User: How can a nanobody grip a largely helical site where hydrophobic side chains lie among charges of both signs? The target is a phage tail assembly chaperone from Comamonadaceae.

Target sequence: MAKLTLTAKPTFTVTVQIPVLGGGTEPVRFTFKAKRRSEFSDWLKELTENPGGRKDEEIVQEIASGWELEEAFNEKNIAELNELYPGASRAIVAAYINEYTGAKAGN

Starting nanobody: QVQLVESGGGLVQPRGSLRLSCAASGFISNLFFVSWYRQAPGKEREMVSTIMIDNGGTNYSDSVKGRFTISRDNAKNTVYLHMNSLKPEDTAVYYCNAIGWRLNPWGQGTQVTVSS

Predicted starting complex, target first:
């Protein structure tokens, strides 16, 4: 089962630390969409070169398909997460980027 | 919304050392990673080193591996480039850059000259 193959899993999970007003973070597990490295690079380039082109909840849905909250994962509830926890979308995107970047050892 | 200011450049002899600083201000919680780039006269700008803000992971170009170290001080919101074993080929303007949530700021650059 732990054998590496050239058939990638379509998703992966990461625990994201969501910042809370008053300090600290709360962990939420997200299911992320597995992009090919080249698709990730294109996605990141668009995010930085066209910073006003998309809503936060749209960006989150481009990279994630689920979460371990009781509420359903959809545009409305992602927007509510951002209303209650400022910085949530940034934290979600940062966790996603961390999985792809060569800033970890070996890049 | 984020400003980056480099400092610490100067004239140094071969095999010498120098520490560059990149001080960040503004909405710094939006930053994902900070990179040092350099541009020598007549050459294209090239990446030197990157540090991930959240996990501290680092990356280096082959030309500087083993000689340069990138680090950060969260209390001062500053990223450092520790340059050791400097060579004339390291002469360039060094730029700090960040990639963040809907932003991509650059600093003004700081000159490093390694010369006889």
């Amino acid at each position: 089962m732990a054998k590496l193959t050239l058939t990638a899993k379509p998703t992966f999970t990461v625990t994201v630390q969501i910042p809370v007003l008053g300090g600290g973070t709360e962990p939420v597990r997200f299911t992320f969409k597995a992009k090919r490295r080249s698709e990730f690079s294109d996605w990141l380039k668009e995010l930085t070169e066209n910073p006003g082109g998309r809503k936060d909840e749209e960006i989150v849905q481009e990279i994630a398909s689920g979460w371990e909250l009781e509420e359903a994962f959809n545009e409305k509830n992602i927007a509510e997460l951002n209303e209650l926890y400022p910085g949530a979308s940034r934290a979600i995107v940062a966790a996603y980027i961390n999985e792809y970047t060569g800033a970890k050892a070996g890049n | 919304q984020v400003q980056l200011v480099e400092s610490g450049g100067g004239l140094v002899q071969p095999r010498g050392s120098l520490r560059l600083s990149c001080a960040a201000s503004g909405f710094i919680s939006n930053l994902f990673f900070v990179s040092w780039y350099r541009q020598a006269p007549g050459k294209e700008r090239e990446m030197v080193s990157t540090i991930m803000i959240d996990n501290g992971g680092t990356n280096y170009s082959d030309s500087v591996k083993g000689r340069f170290t990138i680090s950060r001080d969260n209390a001062k919101n500053t990223v450092y480039l520790h340059m050791n074993s400097l060579k004339p080929e390291d002469t360039a303007v060094y730029y700090c850059n960040a990639i963040g949530w809907r932003l991509n700021p650059w600093g003004q650059g700081t000159q490093v000259t390694v010369s006889s």

Advisor: It has to cover the nonpolar surface while giving nearby charges suitable partners. At the start, the binder's CDR1 lays F32 and F33 against a patch including target L44, V93 and I97. Binder D54 in CDR2 pairs with target R90, and binder R102 in CDR3 pairs with target D56. All structures and outcomes here come from prediction, with no experiment behind them.

User: What happens with G100->Q and W101->M in CDR3?

Advisor: Binder G100 only grazes target T48, while W101 rests against target D56, I59, S89, R90 and V93. The variant ranks far worse, and the model cannot place it reliably. Losing the broad ring or the flexible glycine could be responsible. The starting design remains the reference.

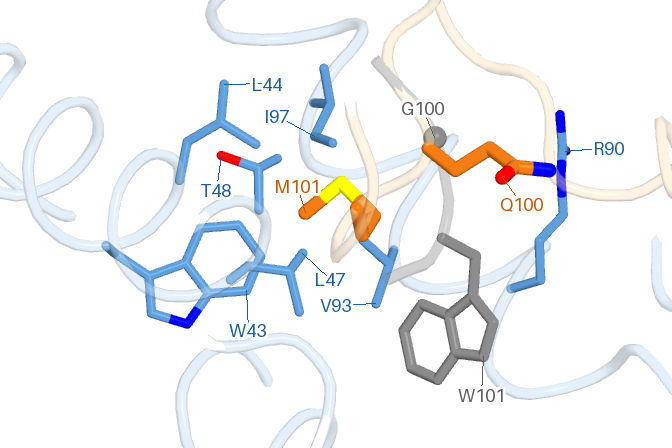
G100->Q and W101->M are overlaid on the reference pose near target T48, R90 and V93, with old side chains gray, new ones orange and target residues blue. These views use one predicted model apiece and draw its polar contacts as dashes; the description keeps to bonds found in a majority of the models.

User: And W101->Y alone?

Advisor: This replaces the same tryptophan, between target I59, R90 and V93, and the variant is predicted to bind better. Tyrosine keeps the ring's packing partners and adds a hydrogen bond to target D56, which plausibly explains the gain. Elsewhere, binder N104 gains contact with target T48, while binder F33 loses target I97 and binder M52 loses target N98 and A103. This becomes the reference.

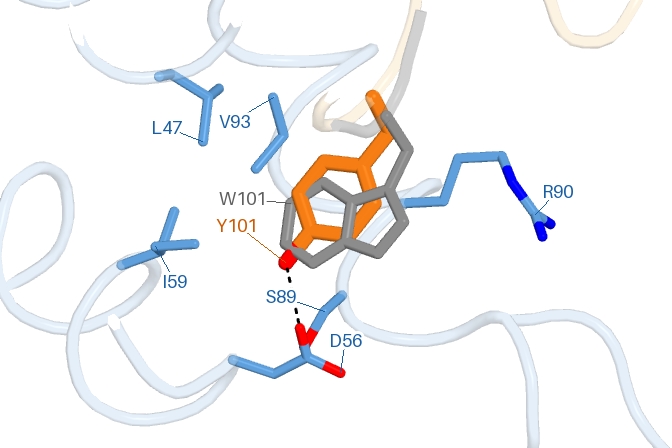
W101->Y is shown among target D56, I59, S89, R90 and V93.

User: What about G57->S with R102->S?

Advisor: Binder G57 in CDR2 has no lasting target contact. R102 forms the salt bridge to target D56, hydrogen-bonds to the backbone of target P51 and R54, and lies against P51 and I59. By the model, the variant is far less likely to bind, and its pose is uncertain. Serine lacks arginine's reach and charge, making that substitution the likelier cause, though neither is isolated.

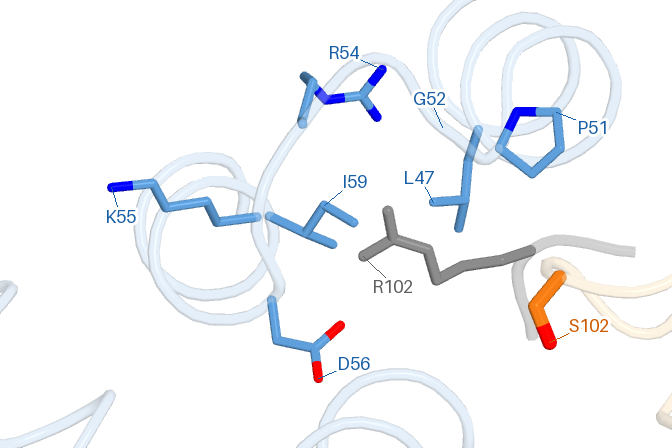
R102->S is superimposed on the reference pose beside target P51, R54 and D56.

User: How does I99->P fare?

Advisor: Binder I99 in CDR3 leans on target L44 and T48. The substitution is predicted to be very harmful, leaving no dependable pose. Proline shortens the hydrophobic reach and restricts the backbone, which the loop in its present sequence may not accommodate.

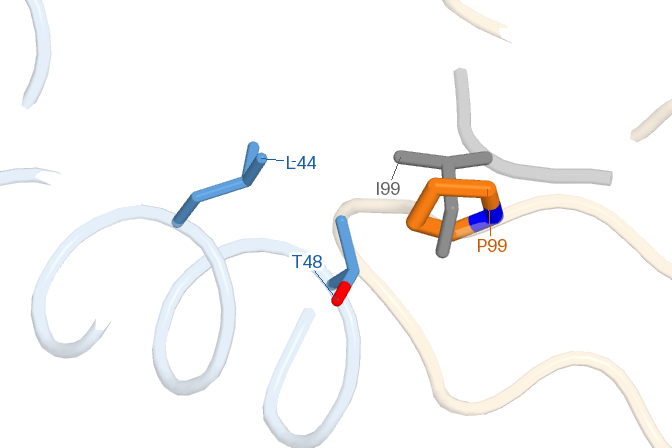
I99->P is laid onto the reference pose next to target L44 and T48.

User: Suppose F33->Y comes with Y101->D?

Advisor: Binder F33 now just brushes target L44, whereas Y101 sits against target I59 and V93 and bonds to D56. This variant ranks far worse, with no trustworthy placement. Aspartate removes the ring and would bring a negative charge near target D56, a likely penalty, although F33->Y may contribute.

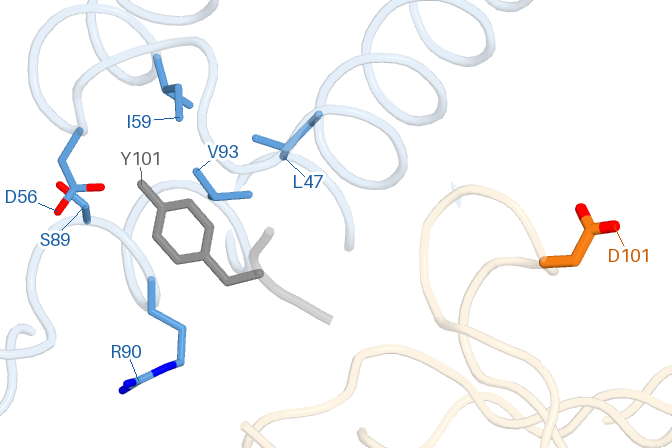
Y101->D appears on the reference pose amid target D56, I59, R90 and V93.

User: What does N30->E do in CDR1?

Advisor: Binder N30 lies against target R90. The substitution is predicted to be harmless, with no clear benefit, so it is not kept. Glutamate only skims R90, and binder Y101 picks up target L47. An opposite charge nearby apparently adds little without a well-formed salt bridge.

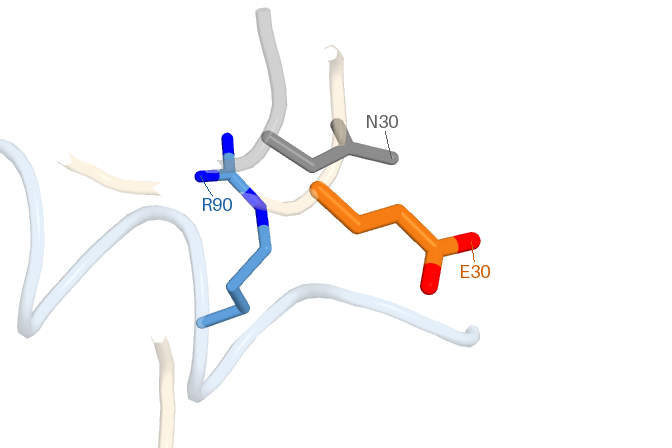
N30->E is shown beside target R90.

User: What about Y101->W together with L103->N?

Advisor: Binder Y101 supplies the hydrogen bond to target D56, and L103 in CDR3 lightly touches target T48. The variant is expected to be a much weaker binder. Tryptophan keeps the packing but loses that bond, N103 finds no steady partner, and binder N104 loses T48. Tryptophan alone already ranks below tyrosine, but this larger drop suggests that asparagine adds a cost.

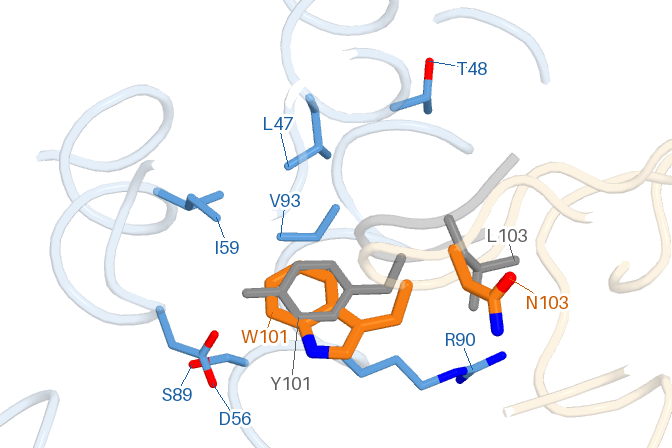
Y101->W and L103->N are drawn with target T48, D56, I59 and R90.

User: And D54->H with R102->Q?

Advisor: In this reference, binder D54 has no persistent contact, while R102 engages target D56 and the loop backbone at P51 and R54. The pair ranks far worse and yields no reliable complex. Glutamine can donate hydrogen bonds but cannot form a salt bridge, so losing arginine is again the main suspect, with histidine's share unknown.

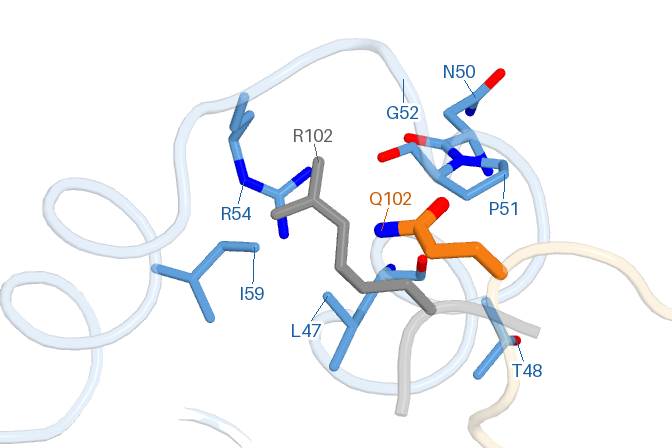
R102->Q is overlaid on the reference pose near target P51, R54 and I59.

User: What comes of N104->Y?

Advisor: Binder N104 in CDR3 rests on target T48. The variant is predicted to bind far worse. Yet tyrosine contacts target L47, T48 and P51 and hydrogen-bonds to the L47 backbone. These contacts do not explain the loss, a reminder that touching more of the target need not improve a design.

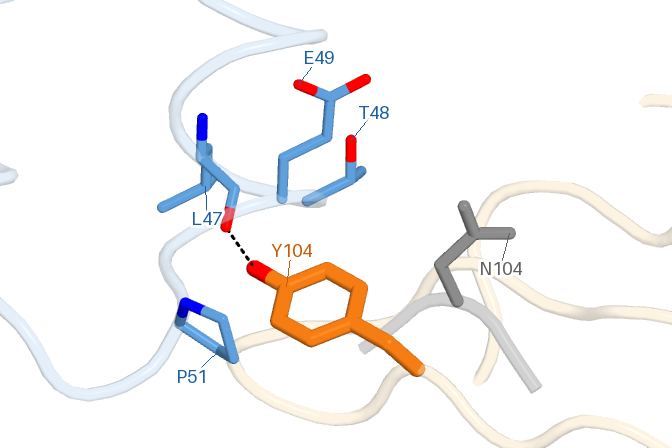
N104->Y is shown with target L47, T48, E49 and P51.

User: How about Y101->W with L103->G?

Advisor: The old binder residues are again Y101, bonded to target D56, and L103, at the edge of target T48. This variant ranks worse. The D56 hydrogen bond disappears, glycine still grazes T48, and binder M52 gains target A103. Tryptophan could account for the decline. With that same ring present, glycine at 103 seems less costly than asparagine.

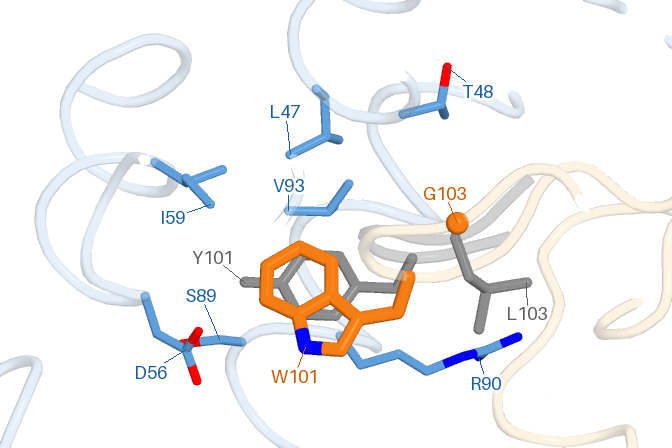
Y101->W and L103->G appear alongside target T48, D56, I59 and V93.

User: What if the substitution is Y101->K?

Advisor: Binder Y101 touches both target D56 and R90, as well as I59, S89 and V93. The model finds the variant far less likely to bind and settles on no pose. Lysine could in principle pair with D56, but it lacks a flat packing face and may be repelled by R90.

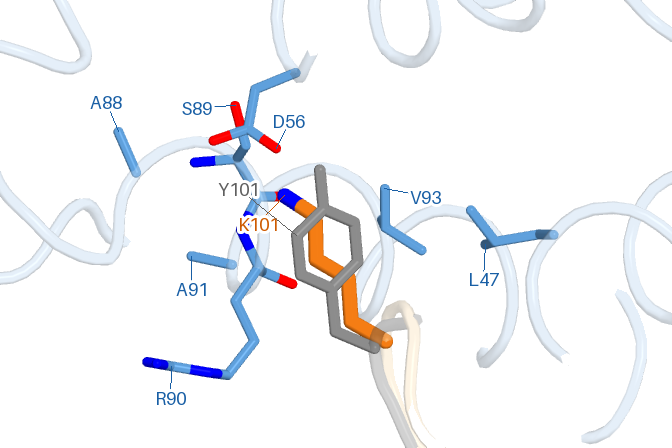
Y101->K is placed on the reference pose among target D56, S89, R90 and V93.

User: And L103->D by itself?

Advisor: Binder L103 makes only marginal contact with target T48. The substitution is predicted to be severely harmful, and no convincing pose emerges. So slight a contact hardly explains this. Aspartate may alter the loop's shape or be costly to shield from water.

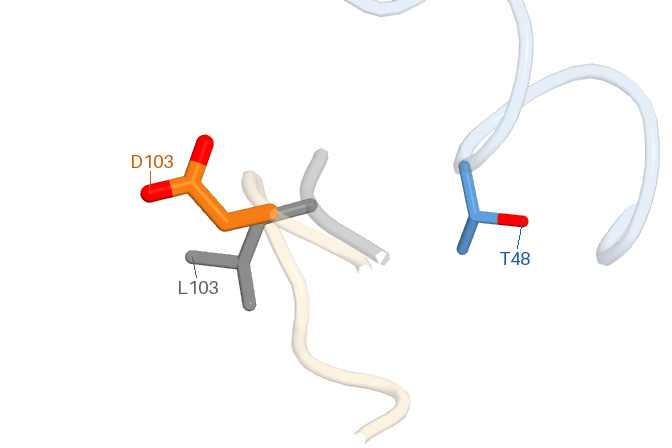
L103->D is superimposed on the reference pose by target T48.

User: What about N30->E plus L103->I?

Advisor: Binder N30 contacts target R90, and L103 skims target T48. The variant ranks about level with the reference, which stays unchanged. Both new side chains touch those partners only lightly. Since N30->E alone is also neutral, isoleucine looks like an acceptable hydrophobic stand-in for leucine.

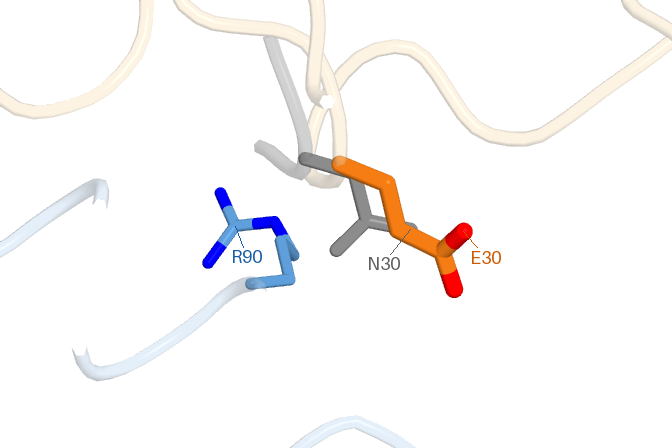
N30->E is drawn next to target R90.

User: How do D54->N and Y101->F compare with the reference?

Advisor: Binder D54 lacks a steady partner, while the Y101 hydroxyl can bond to target D56. The variant is expected to be a weaker binder. Binder N54 brushes target N98, and phenylalanine keeps most ring contacts but loses target I59 and the D56 hydrogen bond. That fits a useful role for the hydroxyl, though D54->N prevents a clean attribution.

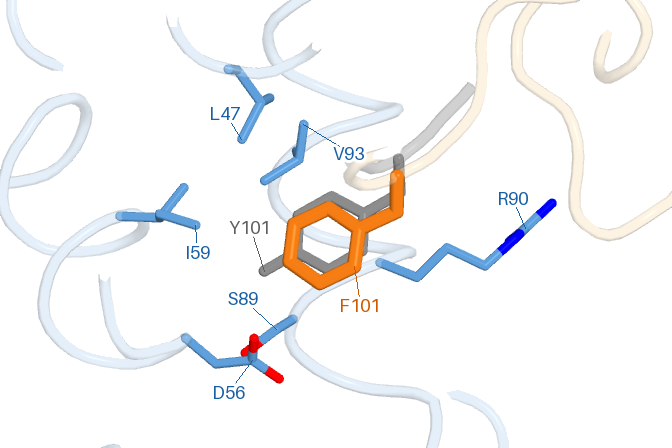
Y101->F is shown amid target D56, I59, S89, R90 and V93.

User: What happens when I99->P is combined with L103->I?

Advisor: Binder I99 sits against target L44 and T48, and L103 barely reaches T48. This variant ranks far better and becomes the reference. P99 keeps contact with T48, and the backbones of binder I103 and N104 now hydrogen-bond to the T48 backbone. N104 also bonds to target E49, and binder F33 regains target I97.

Proline alone is predicted to be very harmful and isoleucine appears neutral, so the benefit seems to depend on the combination. Together they may shape CDR3 so that its backbone meets the end of the target helix.

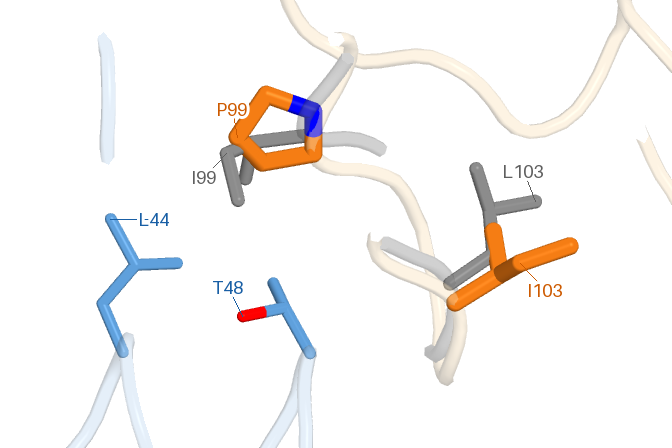
I99->P and L103->I are shown with target L44 and T48.

User: From there, what does R102->H do?

Advisor: Binder R102 lies on target P51, bonds to the R54 backbone and pairs with D56. The variant is predicted to bind far worse and is not kept. Histidine makes only a hydrogen bond to D56, and the bonds from binder I103 and N104 to target T48 and E49 vanish. Arginine's length and charge probably help hold the neighboring stretch of loop in place.

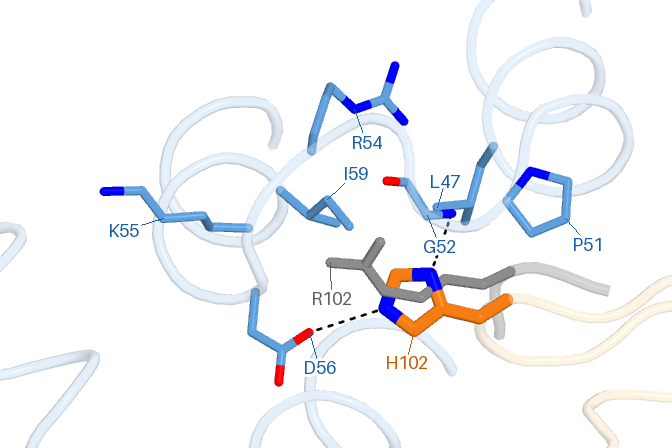
R102->H appears beside target P51, R54, D56 and I59.

User: Which design ranks best overall, and what does this target want?

Advisor: The best carries I99->P, W101->Y and L103->I. It ranks far better than the start, with a confidently predicted interface.

Its sequence: QVQLVESGGGLVQPRGSLRLSCAASGFISNLFFVSWYRQAPGKEREMVSTIMIDNGGTNYSDSVKGRFTISRDNAKNTVYLHMNSLKPEDTAVYYCNAPGYRINPWGQGTQVTVSS

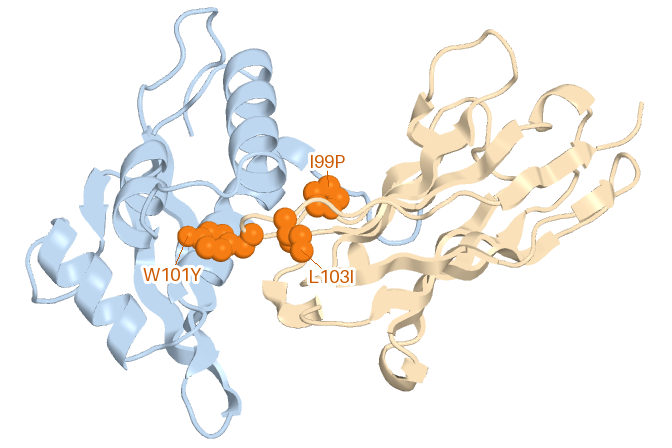
The whole complex shows the target in pale blue and the binder in pale orange, with I99->P, W101->Y and L103->I as orange spheres.

The predictions favor a CDR3 that combines packing with well-placed polar groups. At binder position 101 they prefer tyrosine, whose ring covers target I59, R90 and V93 while its hydroxyl can reach D56. At 102 they prefer arginine, which spans target D56 and the adjacent loop backbone. Proline at 99 is favored when paired with isoleucine at 103, and binder N104 then bonds to target T48 and E49.

Around this core, binder F32 and F33 cover the hydrophobic patch near target I97, while binder D54 and the backbones of S29 and L31 hold target R90. Binder N55, T58 and Y60 meet target N98, K104 and N107, respectively. No variant isolates the value of these surrounding contacts.

The predictions argue against charged or nonaromatic residues at binder position 101, shorter replacements for R102, aspartate or asparagine at 103, tyrosine at 104, and proline at 99 while 103 remains leucine. Substitutions within this loop are best judged together, because one that is disfavored alone can be favored with the appropriate neighbor.